# A nanobody against a DUF167 domain

The target, a DUF167 domain-containing protein from unclassified Candidatus Aminicenantes, poses a mixed chemical problem. Its strands carry methionine and leucine close to arginine and lysine, so a binder must cover nonpolar surface while accommodating positive charge.

Target sequence: MARMLAVKAQPRSKSPGVEELGPDRFRVRVRAAPEKGKANAEIAERLAAHLGVSPSRLSLVRGAASSRKLFRLET

Starting nanobody, 122 residues: QVQLQESGGGSVQPGGSLTLSCAASGYTSSIYLMGWFRQAPGKENEGVAAIYIEWGVTTYADSVKGRFTISRDNAKDTVYLRMNSLKPEDTAIYYCASRYPVYSSGREPTYWGQGTQVTVSS

Numbering runs sequentially along each chain and follows no antibody scheme. All structures and changes in binding described here come from computation, not measurement. Each variant is built on and compared with the working design, the best one so far.

## CDR2 and the target's strands

The expectation is that swapping glutamate 54 to valine weakens binding greatly. Binder Glu54 packs against target Arg68 and forms a salt bridge with it, whereas the valine variant has no reliable pose. Valine is shorter and uncharged, so losing the ion pair is a likely cause.

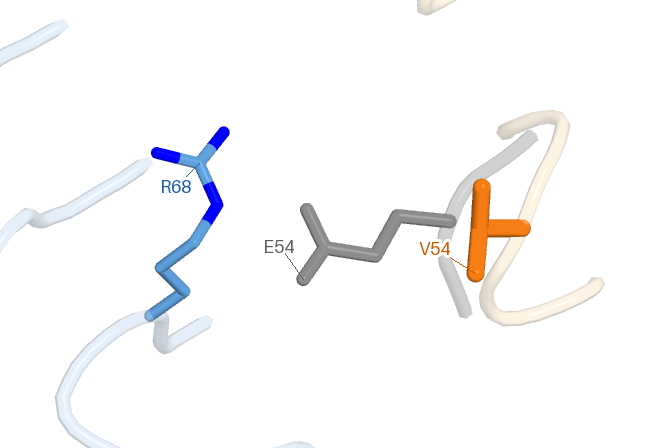
Glutamate 54 to valine by target Arg68, overlaid on the earlier pose, with the old side chain gray, the new one orange and the target's residues blue. In every panel, a dashed line is a polar contact in that particular model; only those that persist from model to model count as bonds in the text.

Swapping tyrosine 52 to glutamine modifies the same loop, and predicted affinity falls sharply. The tyrosine lies against target Met4 and Leu70; with glutamine, the binder cannot be placed with confidence. A polar amide probably covers these greasy side chains less well than a ring does.

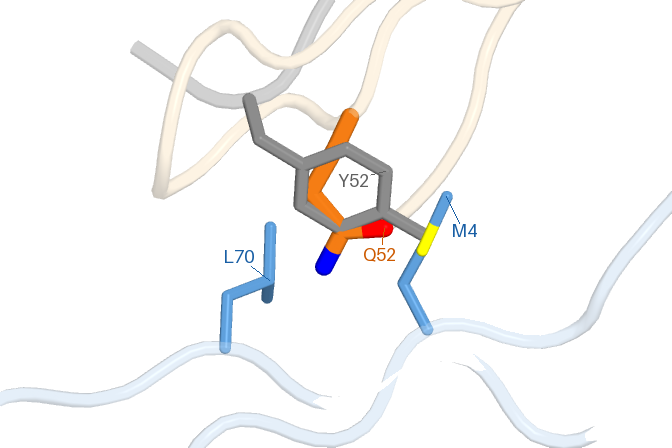
Tyrosine 52 to glutamine, with target Met4 and Leu70.

For threonine 59 to tyrosine together with arginine 99 to tyrosine, predicted affinity is badly compromised. Binder Thr59 rests on target Met4, while Arg99 in CDR3 only grazes target Pro23. No dependable pose remains, and either new ring could be responsible. The starting sequence is still the working design.

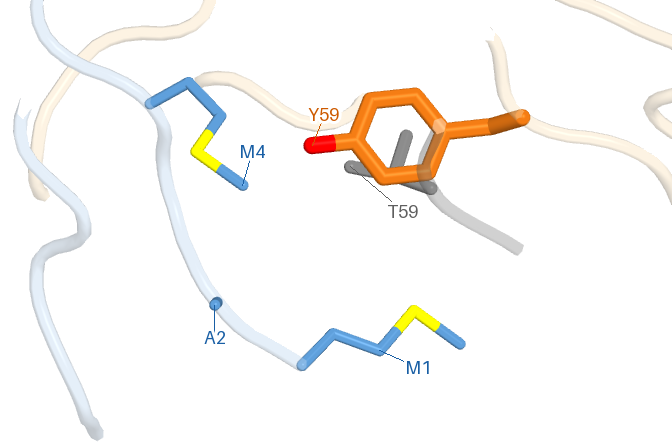
Threonine 59 to tyrosine, with target Met1, Ala2 and Met4.

## Around target Pro23, Arg25 and Met4

The model suggests that swapping glutamate 108 to aspartate strengthens binding. Both acids form a salt bridge with target Arg25, but the packing shifts from Arg25 to target Pro23. The shorter side chain may let CDR3 settle nearer that loop while keeping the charge paired. Asp108 joins the working design.

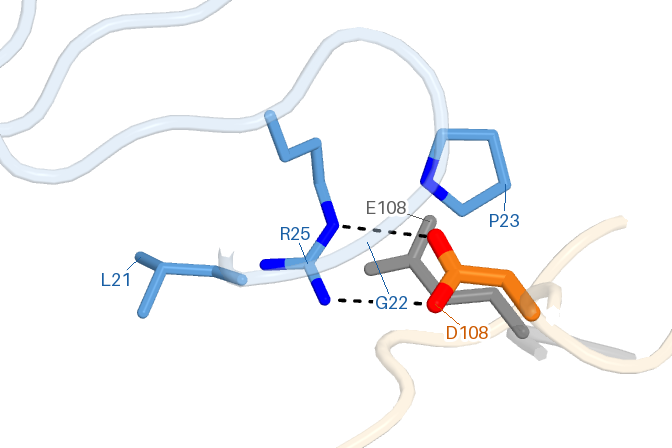
Glutamate 108 to aspartate, with target Leu21, Gly22, Pro23 and Arg25.

When threonine 59 to phenylalanine is the only swap, computed affinity drops steeply. The threonine's contact with target Met4 gives way to a complex with no trustworthy pose. Nonpolar character alone evidently does not suffice, and the ring may be too large here, which would also fit the earlier tyrosine variant.

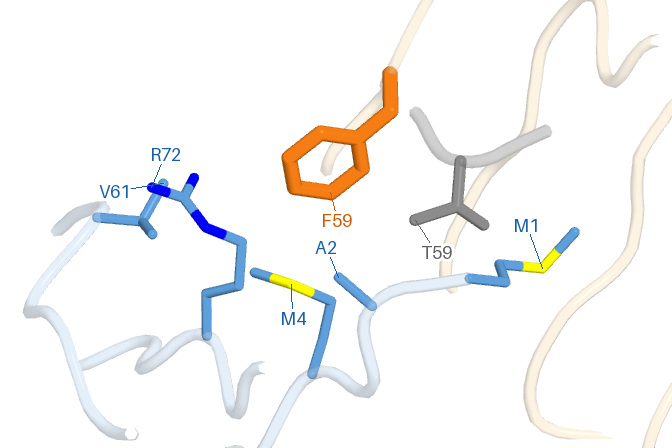
Threonine 59 to phenylalanine, with target Met1, Ala2, Met4, Val61 and Arg72.

With arginine 107 to asparagine, predicted affinity is essentially unaltered. Either side chain merely brushes target Pro23, so the positive charge seems to contribute little. The working design keeps Arg107.

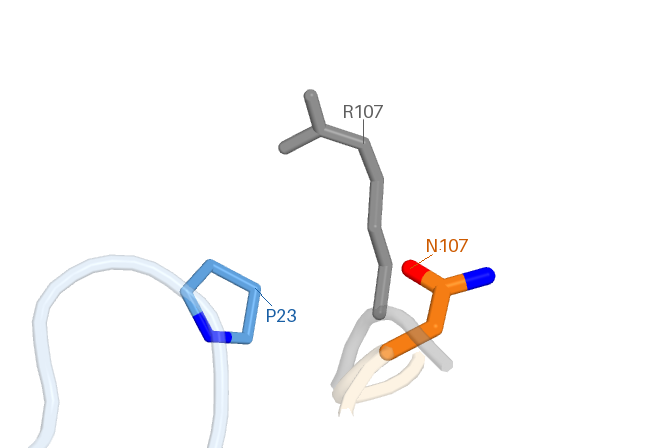
Arginine 107 to asparagine, with target Pro23.

Swapping proline 101 to leucine is expected to weaken binding. Proline makes only glancing contact with target Arg25, while leucine packs against it, so the added contact does not explain the result. Proline may help hold CDR3 in shape by restricting its backbone.

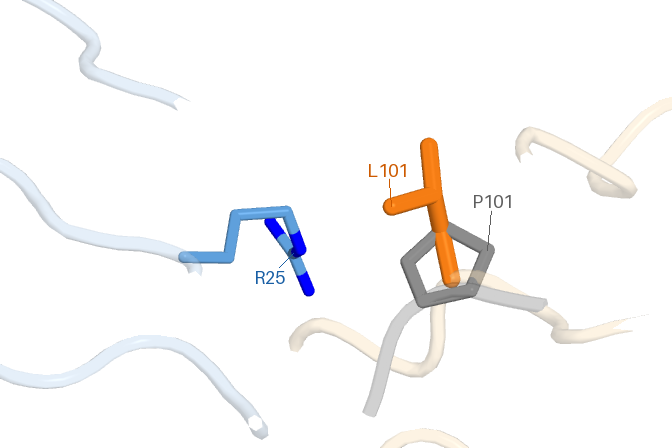
Proline 101 to leucine, with target Arg25.

Tyrosine 32 to tryptophan alters CDR1, and modelled affinity rises. Both rings lie against target Arg25, and binder Tyr52 also picks up its contact with target Leu70 again. The larger indole plausibly offers arginine a broader face for packing and cation–π attraction. Trp32 is carried forward alongside Asp108.

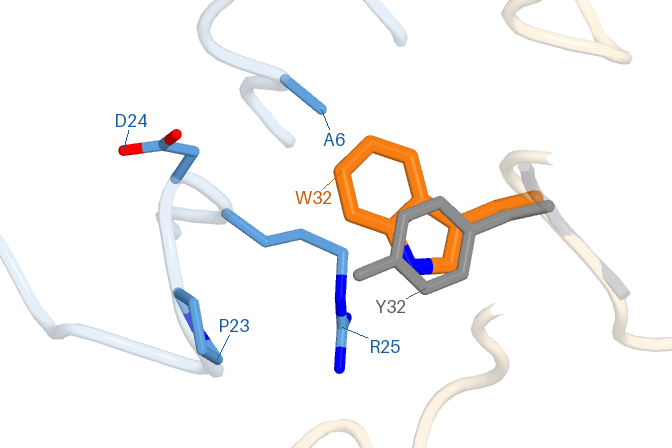
Tyrosine 32 to tryptophan, with target Ala6, Pro23, Asp24 and Arg25.

## The patch at target Met4 and Leu70

Predicted affinity for tyrosine 52 to arginine combined with threonine 59 to valine is severely compromised. Both original residues touch target Met4, Tyr52 also covers target Leu70, and the variant yields no credible pose. A charge against this nonpolar patch is the natural suspect, although this variant cannot separate the swaps.

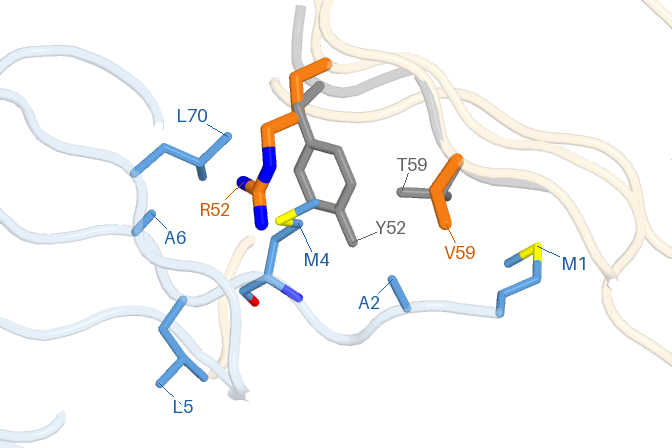
Tyrosine 52 to arginine and threonine 59 to valine, overlaid on the earlier pose, with target Met1, Ala2, Met4, Leu5, Ala6 and Leu70.

The prediction is that tyrosine 52 to aspartate, paired with arginine 99 to lysine, weakens binding greatly. Tyr52's packing on target Met4 and Leu70 and Arg99's faint contact with target Pro23 give way to an uncertain pose. Lysine keeps the charge at a marginal contact, so aspartate seems the likelier cause, without being isolated. Every replacement for Tyr52 so far trades its ring for a polar or charged group.

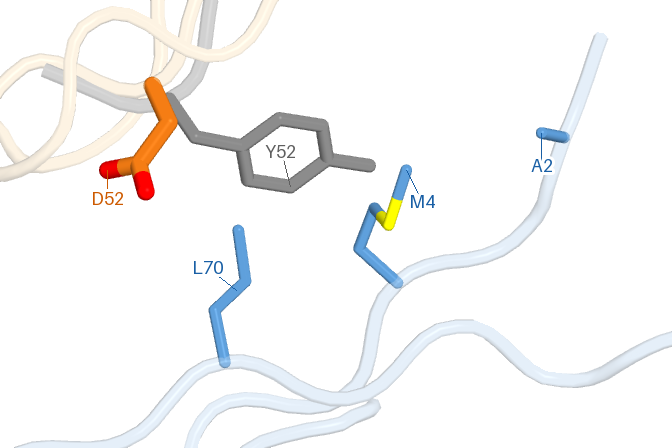
Tyrosine 52 to aspartate, overlaid on the earlier pose, with target Ala2, Met4 and Leu70.

The binder next takes valine 57 to leucine and arginine 107 to glycine, and its computed affinity falls. Leucine keeps valine's contacts with target Arg62 and Leu70 and also reaches Met4. Glycine skims target Leu21, Gly22 and Pro23, where Arg107 has no stable contact in the working design. These contacts do not account for the loss; crowding by leucine and loosening by glycine are both possible.

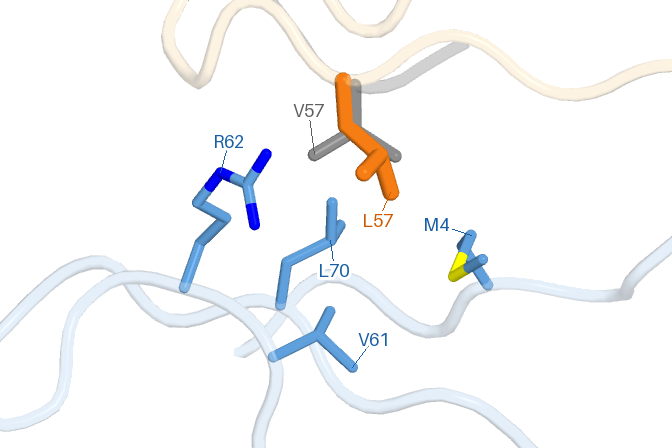
Valine 57 to leucine, with target Met4, Val61, Arg62 and Leu70.

## CDR3 beyond the contact surface

For tyrosine 100 to serine, predicted affinity is improved. Neither residue keeps a lasting contact with the target, so the interface offers no direct explanation. Removing a bulky ring may change how CDR3 folds. Ser100 enters the working design.

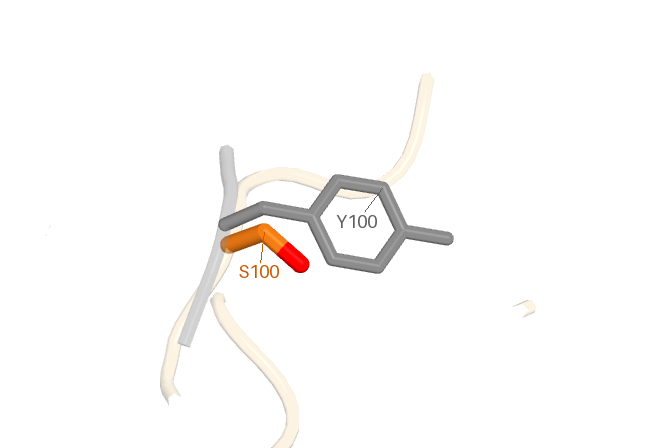
Tyrosine 100 to serine, with no target residue near enough to draw.

Serine 105 to arginine together with proline 109 to serine is expected to strengthen binding. Neither position holds on to the target before or after, but other contacts shift. Binder Arg99 now packs against target Pro23, while binder Asp108 moves from Pro23 to Gly22 and forms a backbone-to-backbone hydrogen bond with target Leu21. This suggests a reseated loop, for which neither swap can be credited alone. Both are carried forward.

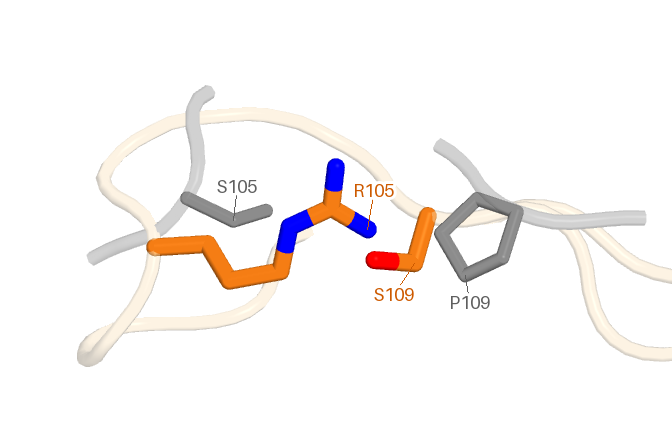
Serine 105 to arginine and proline 109 to serine, with no target residue near enough to draw.

## CDR2 from target Arg68 to Met1

Tryptophan 55 to glutamine changes the tip of CDR2, and modelled affinity falls sharply. The tryptophan spreads across target Ala6, Arg62, Arg68, Lys69 and Leu70 and hydrogen-bonds to the backbone of Arg68. The glutamine variant has no convincing pose. An amide can donate a hydrogen bond too, but probably cannot replace the broad indole surface.

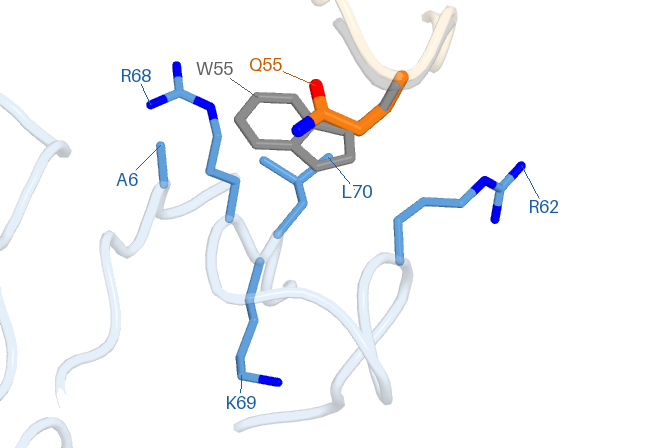
Tryptophan 55 to glutamine, overlaid on the earlier pose, with target Ala6, Arg62, Arg68, Lys69 and Leu70.

With threonine 59 to arginine and proline 101 to alanine, predicted affinity is heavily compromised. Arginine keeps the contact with target Met4 and reaches Met1, but brings its positive charge close to target Arg72. Alanine, like proline, scarcely meets target Arg25. Repulsion, bulk at position 59 and the loss of proline's constraint could each contribute.

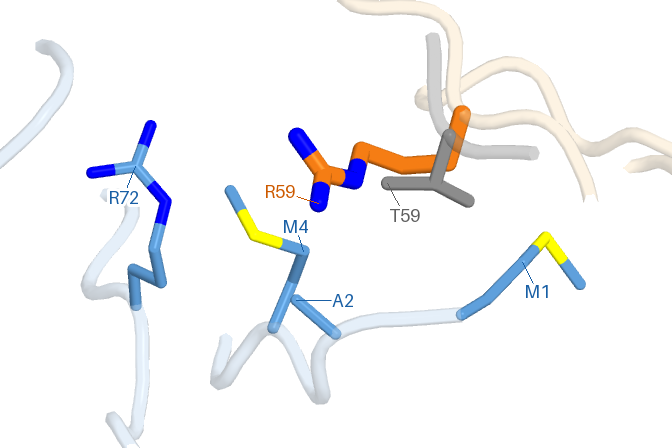
Threonine 59 to arginine, with target Met1, Ala2, Met4 and Arg72.

The model suggests that threonine 59 to valine leaves binding about the same. Valine, close to threonine in size and shape, keeps target Met4 and adds Met1 and Ala2 without a clear benefit. Size thus appears to matter more here than the hydroxyl, and the earlier loss with arginine 52 and valine 59 points more firmly to the arginine. Thr59 stays.

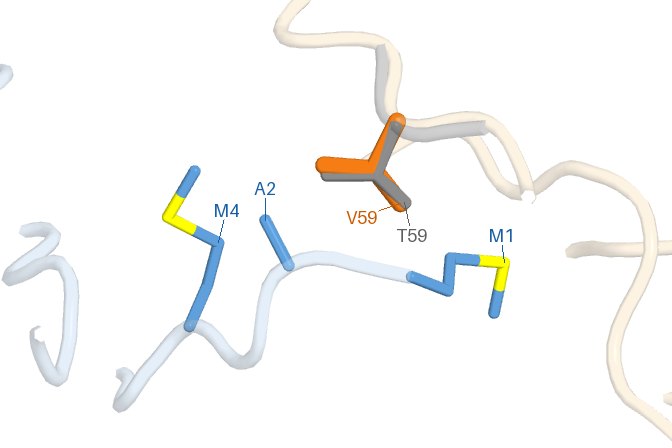
Threonine 59 to valine, with target Met1, Ala2 and Met4.

## What this target wants from a binder

The best design carries Trp32, Ser100, Arg105, Asp108 and Ser109. It is predicted to bind far better than the start, with a confidently modelled interface.

Final sequence: QVQLQESGGGSVQPGGSLTLSCAASGYTSSIWLMGWFRQAPGKENEGVAAIYIEWGVTTYADSVKGRFTISRDNAKDTVYLRMNSLKPEDTAIYYCASRSPVYSRGRDSTYWGQGTQVTVSS

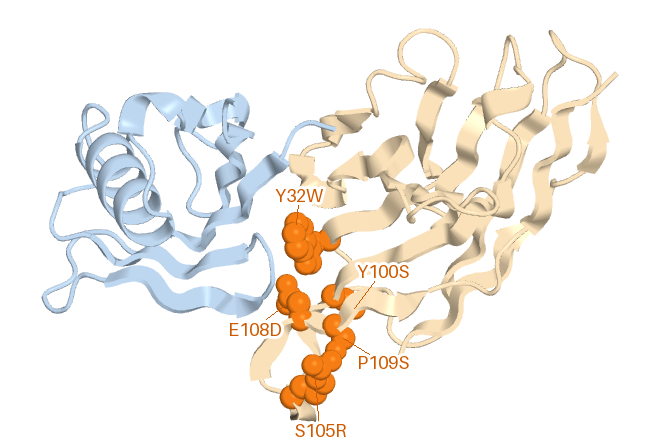
The final complex, with the target pale blue, the binder pale orange and side chains that differ from the start as orange spheres.

The predictions favor keeping CDR2 intact. It needs an aromatic ring at 52 over target Met4 and Leu70, an acid at 54 for target Arg68, and tryptophan at 55 across the neighboring strand residues. Compact, branched side chains suit position 59 against Met4, and valine remains the supported choice at 57 against Arg62 and Leu70.

Around target Arg25, they favor tryptophan at 32, which in the final complex also reaches target Ala6, and aspartate at 108, which combines the salt bridge with a backbone hydrogen bond to target Leu21. Binder Arg99 covers target Pro23. Proline is best kept at 101, while serine at 100 and the Arg105–Ser109 pair appear to help indirectly.

The predictions argue against polar replacements for Tyr52 or Trp55, removing the charge at 54, and rings at 59, and probably against a positive charge near target Arg72. Extra contact alone is a poor guide to predicted affinity on this surface.